# Mutating a nanobody against an ArsR family regulator

The starting design is a 116-residue nanobody (VHH), and modelling finds no definite way for it to sit on its target, an ArsR family transcriptional regulator from Bacillota.

Target sequence: MDPEERELVRVYRALGDQTRLAMVRLLARREEMGCGELAEALDLTRPTLSYHTRILEESRLIDVRKEGAYRFYRLRRADVGRWAPAVLGTLKGDIES

Starting design: QVQLVESGGGLVQPGGRLRLSCAASGFTSPPIEMQWYRQSPGTERELVAAIFSRGGLTDYGDSVKGRFTISRDNAKTTVYLEMNSLKPEDTATYYCSAFDYYGDYWGRGTQVTVSS

All structures and outcomes here come from computation, and none has been measured. Each design is made from, and compared with, the best one so far, called the template. Residues are numbered sequentially along each chain, without an antibody numbering scheme, and all mutations are in the binder.

## Phe52 to Thr

When it comes to Phe52 to Thr, in CDR2, predicted binding gets far better. The binder now has a defined pose, with Thr52 resting against the target's helical Ala41. A small side chain may let the loop approach where an aromatic ring does not, although there is no reliable starting pose to compare. This design becomes the template.

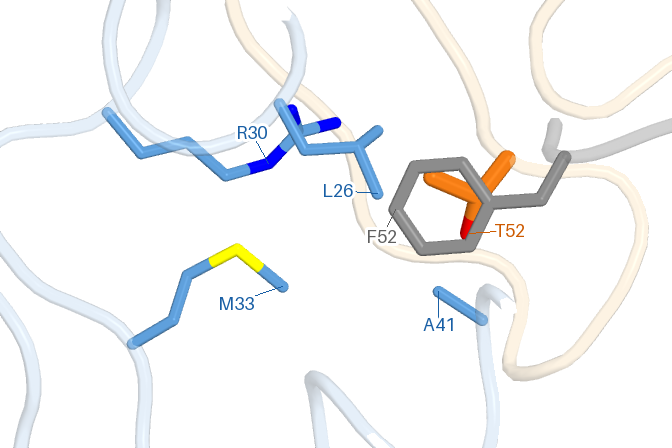
Phe52 to Thr, with the old side chain in gray, the new one in orange, and target residues Leu26, Arg30, Met33 and Ala41 in blue. Here and below, any dashes link polar atoms that lie close in one sampled model; the discussion ignores those that don't recur across predictions.

## Tyr101 to Phe

If Tyr101 in CDR3 is changed to Phe, the binder is expected to bind about equally well. Both rings lie against the target's Gln18 and Ala22. Phe also reaches target Leu21, and its backbone hydrogen-bonds to target Arg25. Elsewhere, Asp104 replaces Glu33 as the binder's salt-bridge partner for target Arg29, and binder Trp106 leaves target Gly93. The tyrosine hydroxyl seems dispensable, and the template stays.

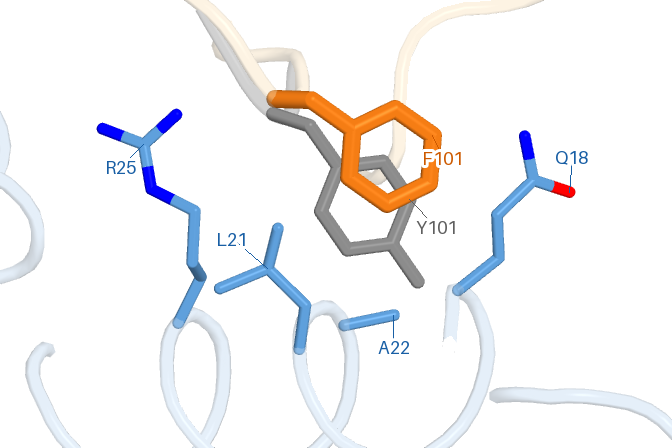
Tyr101 to Phe near target Gln18, Leu21, Ala22 and Arg25, with the old binder overlaid on the new pose.

## Tyr102 to Leu

For the binder carrying Tyr102 to Leu, the modelled association is favored over the template's. This CDR3 tyrosine only grazes target Gln18, and leucine makes no lasting contact, so any benefit is probably indirect. The backbone of neighboring Gly103 gains a hydrogen bond to target Arg25, perhaps because the loop settles differently. The changes at binder Glu33, Asp104 and Trp106 recur, but they brought no gain in the previous design. Leu102 joins Thr52 in the template.

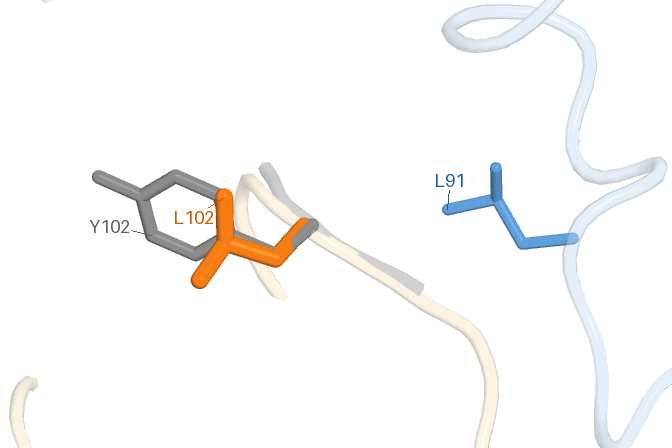
Tyr102 to Leu near target Leu91, with the old binder overlaid on the new pose.

## Thr52 to Ser

The Thr52 to Ser variant's affinity is estimated to be lower than the template's. Both residues touch target Ala41 and hydrogen-bond to its backbone, and binder Gln35 even gains a hydrogen bond to target Arg29. The contacts therefore do not explain the drop. Threonine's extra methyl group may improve the fit or steady the loop, and Thr52 is kept.

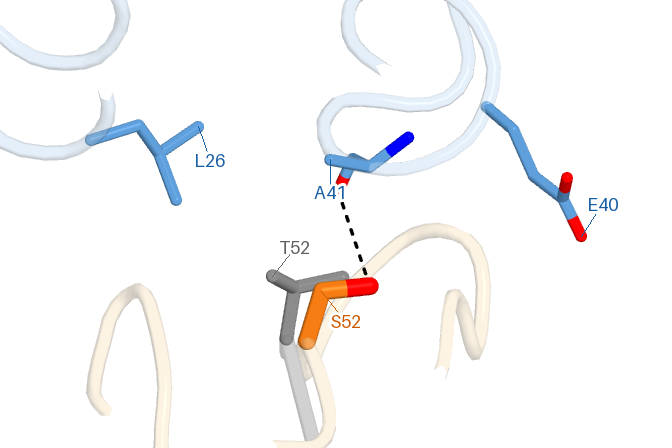
Thr52 to Ser beside target Leu26, Glu40 and Ala41.

## Thr52 to Phe

With Thr52 to Phe, which restores the original residue, predicted binding gets far worse. The ring spreads over the target's Leu26, Arg30 and Ala41, but it cannot make threonine's hydrogen bond to the Ala41 backbone. Binder Trp106 also loses touch with target Ile95. Reaching more target residues is no advantage here, probably because the ring is too bulky for the site. The template is unchanged.

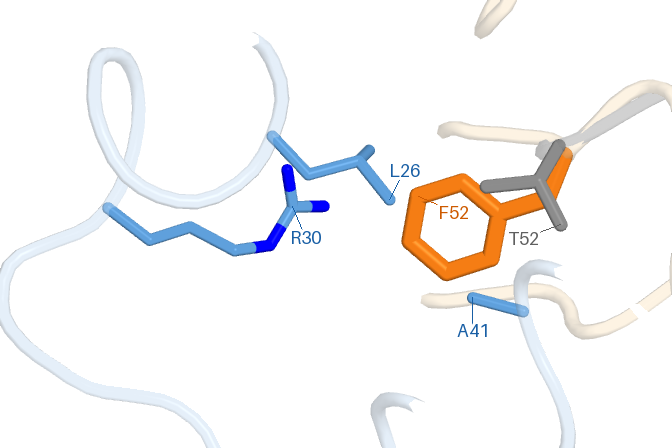
Thr52 to Phe beside target Leu26, Arg30 and Ala41.

## Ile32 to Tyr and Asp104 to Asn

If Ile32 to Tyr and Asp104 to Asn are made together, the binder is expected to bind far worse. In CDR1, Ile32 nestles against the target's helical Ala22, Arg25 and Leu26, whereas Tyr meets Ala22 and Leu42. In CDR3, Asp104 forms salt bridges with target Arg25 and Arg29, whereas neutral Asn hydrogen-bonds to Arg25 and the backbone of target Leu91.

The pose shifts, and binder Thr52 and Arg54 lose their hydrogen bonds to the target backbone, although binder Glu33 pairs with Arg29 again. Either the added bulk or the lost charge could be responsible. Neither mutation is kept.

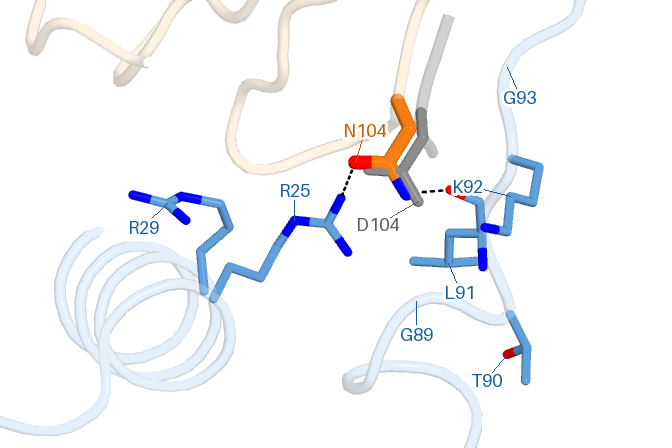
Asp104 to Asn near target Arg25, Arg29 and the stretch from Gly89 to Gly93.

## Thr52 to Ile

For the binder carrying Thr52 to Ile, the computed association is disfavored relative to the template's. Isoleucine is branched like threonine, but larger and without a hydroxyl. It touches target Leu26 and Ala41 and gives up the hydrogen bond to the Ala41 backbone. Binder Leu57, Gly103 and Trp106 also lose contacts with target Glu40, Arg25 and Ile95, respectively. With Ser, Ile and Phe all falling short, the site appears sensitive to both size and shape. Thr52 remains.

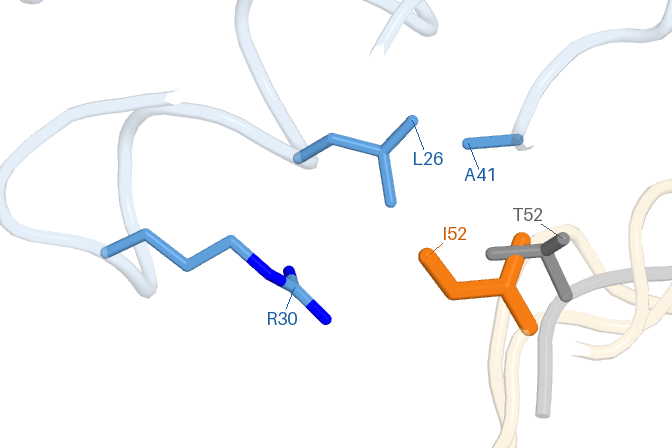
Thr52 to Ile beside target Leu26, Arg30 and Ala41.

## Ser53 to Met and Tyr101 to Phe

The affinity of the variant with Ser53 to Met and Tyr101 to Phe is estimated to be higher than the template's. Neither residue at CDR2 position 53 holds a steady contact. Phe101 keeps the ring against target Gln18, Leu21 and Ala22, while losing the hydrogen bond that Tyr makes to Gln18 in this template.

The pose shifts: binder Ile32 trades target Arg25 for Leu42, and binder Arg54 settles against target Ala41 and Asp43. Thr52 and Arg54 lose their hydrogen bonds to the target backbone, so those bonds appear dispensable. Phe101 alone made little difference in an earlier template, but Met53 is not tested alone, so the credit belongs to the pair. Both enter the template.

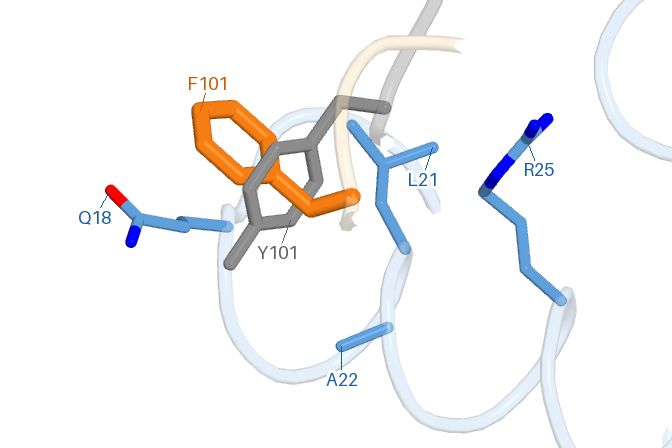
Tyr101 to Phe beside target Gln18, Leu21, Ala22 and Arg25.

## Glu33 to Asn

When it comes to Glu33 to Asn, in CDR1, predicted binding gets far worse. In the template, Glu33 forms a salt bridge with Arg30, in a target loop. With the shorter, uncharged Asn, the model can no longer place the binder reliably. This suggests that the charge pair helps anchor the complex, and Glu33 is retained.

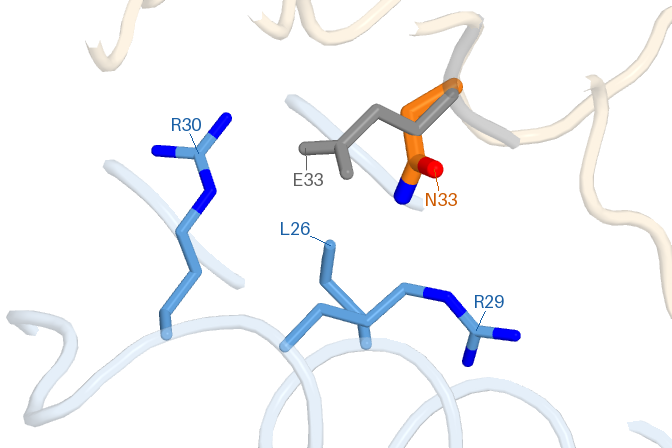
Glu33 to Asn near target Leu26, Arg29 and Arg30, with the variant overlaid on the template's pose.

## Thr52 to Phe and Asp59 to Leu

If Thr52 to Phe is combined with Asp59 to Leu, both in CDR2, the binder is expected to bind far worse. Where Thr touches only target Ala41, Phe also reaches Leu26, Arg30 and Met33. Asp59 skims target Arg29 and Arg30, and Leu skims Arg30 and Glu37. The pose moves, pulling binder Ile32 off target Leu42 and binder Arg54 off target Ala41 and Asp43. Phe52 alone was very unfavorable in the previous template and may suffice to explain this, leaving the effect of Leu59 unknown. The template stays.

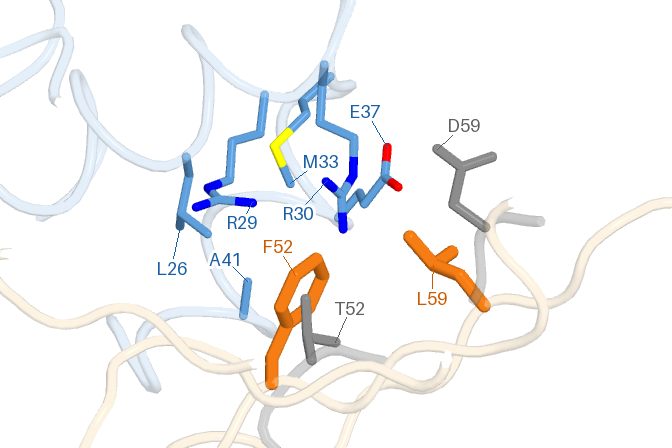
Thr52 to Phe and Asp59 to Leu near target Leu26, Arg29, Arg30, Met33, Glu37 and Ala41.

## Ile51 to Tyr

For the binder carrying Ile51 to Tyr, the modelled association is less favorable than the template's. This CDR2 isoleucine only brushes target Arg30, and Tyr finds no stable partner. Binder Ile32, Thr52 and Arg54 slip back toward their contacts in the previous template, regaining the hydrogen bonds to the target backbone. Position 51 usually faces into a nanobody's core, so a large ring may disturb how CDR2 is held. Ile51 is kept.

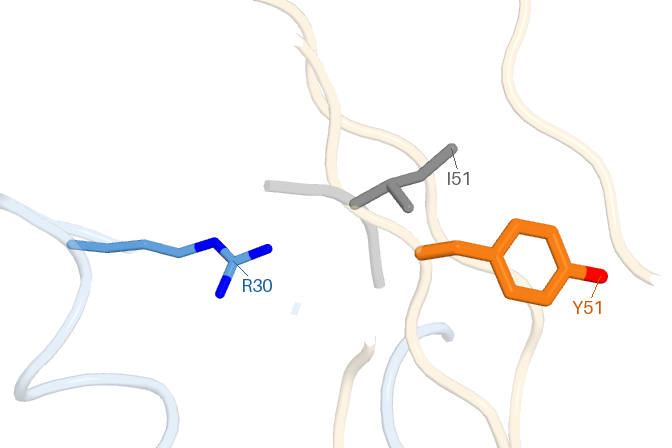
Ile51 to Tyr near target Arg30.

## Met53 to Val

The Met53 to Val variant's affinity is estimated to be close to the template's. Neither side chain keeps a contact with the target, which fits the tolerance for exchanging a long, flexible residue for a short, branched one. With no clear gain, Met53 stays.

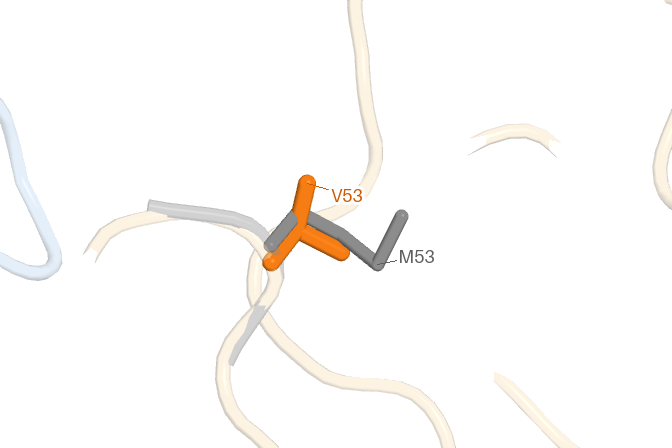
Met53 to Val, with no target residue close enough to be drawn.

## Glu33 to Asp and Gly103 to Leu

With Glu33 to Asp and Gly103 to Leu, predicted binding gets far worse. In the template, Glu33 pairs with target Arg30 and the Gly103 backbone hydrogen-bonds to target Arg25. The variant has no dependable pose. Asp keeps the charge but may lack the reach, while Leu may block a CDR3 conformation that glycine permits. These explanations cannot be separated, and neither mutation is carried forward.

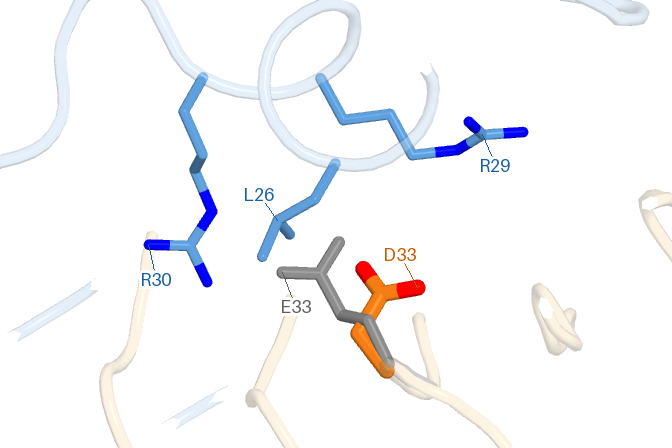
Glu33 to Asp near target Leu26, Arg29 and Arg30, with the variant overlaid on the template's pose.

## Arg54 to His

If Arg54 in CDR2 becomes His, the binder is expected to bind about equally well. Arginine leans on target Ala41 and forms a salt bridge with Asp43, in a target loop. Histidine still touches Asp43 and hydrogen-bonds to the backbone of target Glu40. The new bond may compensate, or the salt bridge may contribute little, unlike what is inferred for binder Glu33. The template keeps Arg54.

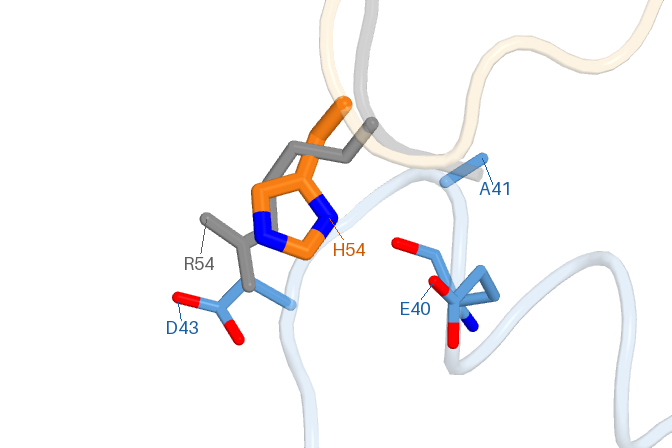
Arg54 to His beside target Glu40, Ala41 and Asp43.

## Thr52 to Asn and Asp59 to Leu

For the binder carrying Thr52 to Asn and Asp59 to Leu, the computed association is strongly disfavored relative to the template's. Locally, contacts improve: Asn52 still touches target Ala41 and adds a hydrogen bond to its backbone, and Leu59 presses on target Arg30, which Asp only skims. However, binder Ile32 loses target Leu26 and Leu42, and binder Arg54 leaves Ala41. The lost nonpolar contacts may outweigh the gains, as may the removal of an acid near the target's arginines. Neither mutation can be singled out, and both are dropped.

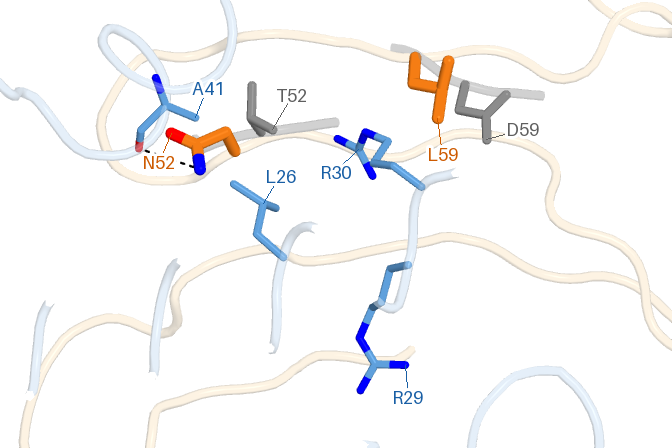
Thr52 to Asn and Asp59 to Leu near target Leu26, Arg29, Arg30 and Ala41.

## Ile51 to Asp

The Ile51 to Asp variant's affinity is estimated to be lower than the template's. Although Ile51 lies within grazing distance of target Arg30, Asp forms no salt bridge or other lasting contact. The interface says little about why Asp and Tyr both fall short, but both results fit a role for isoleucine in supporting CDR2. The template is unchanged.

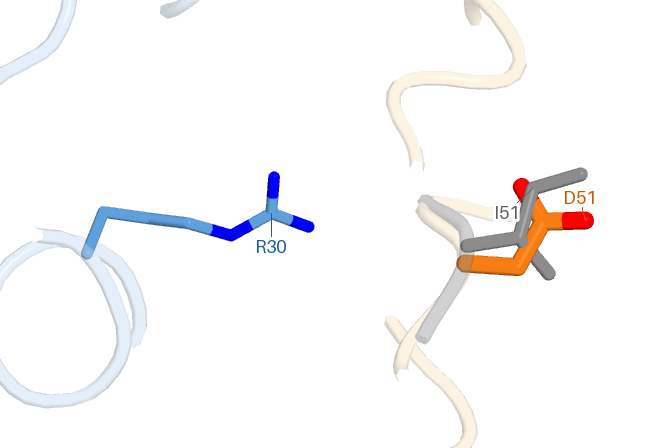
Ile51 to Asp near target Arg30.

## Leu57 to Arg and Phe101 to Tyr

When it comes to Leu57 to Arg together with Phe101 to Tyr, predicted binding gets far worse. In CDR2, Leu57 lies against target Arg30 and Glu37, and its backbone hydrogen-bonds to Arg30. Arginine gains salt bridges with the target's helical Glu37 and Glu40 but loses its hold on Arg30. Tyr101 touches target Gln18, Leu21 and Ala22, just as Phe does. Suspicion therefore falls on Arg57, which puts positive charge near Arg30, although no design isolates it. Neither mutation is kept.

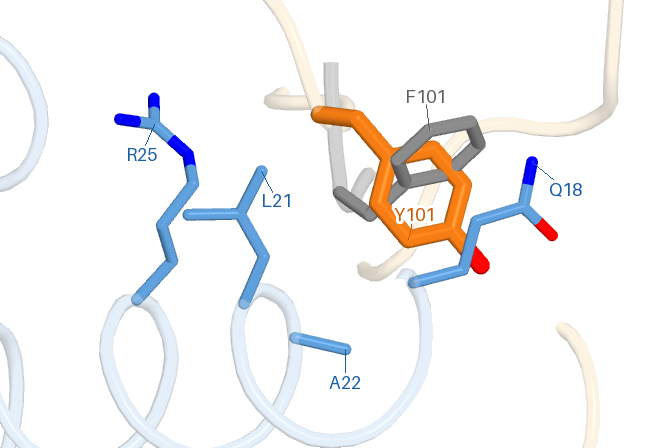
Phe101 to Tyr beside target Gln18, Leu21, Ala22 and Arg25.

## The best design and what the target wants

The best design carries Phe52 to Thr, Ser53 to Met, Tyr101 to Phe and Tyr102 to Leu. It is predicted to bind far better than the start, with moderate confidence in the modelled interface.

Final design: QVQLVESGGGLVQPGGRLRLSCAASGFTSPPIEMQWYRQSPGTERELVAAITMRGGLTDYGDSVKGRFTISRDNAKTTVYLEMNSLKPEDTATYYCSAFDFLGDYWGRGTQVTVSS

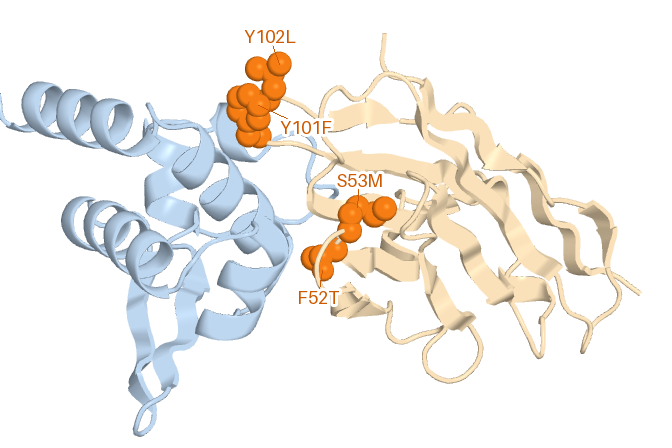
The whole final complex, with the target in pale blue, the binder in pale orange, and side chains that differ from the start as orange spheres.

The predictions favor a binder that covers the target's helical surface from Gln18 to Arg29 with nonpolar side chains. Binder Ile32 meets Ala22, Leu26 and Leu42; Phe99, never varied, meets Arg25, Leu26 and Arg29; and an aromatic ring at 101 covers Gln18, Leu21 and Ala22.

The target's arginines appear to want acids and backbone partners. Binder Glu33 pairs with Arg30, and Asp104 with Arg25 and Arg29, while the backbones of Asp100 and Gly103 engage Arg25 and that of Leu57 engages Arg30. Of these, only Glu33 is changed on its own, so the case for the others is less direct.

Against target Ala41, the predictions favor compact Thr at binder position 52, supported by Ile51. They also prefer Leu to Tyr at 102, and accept Met or Val at 53 and Arg or His at 54. They argue against bulk at 52, against Tyr or Asp at 51, and against losing the acid at 33. A new hydrogen bond or salt bridge is no assurance of better predicted binding, especially when it costs existing contacts around target Leu26 and Arg30.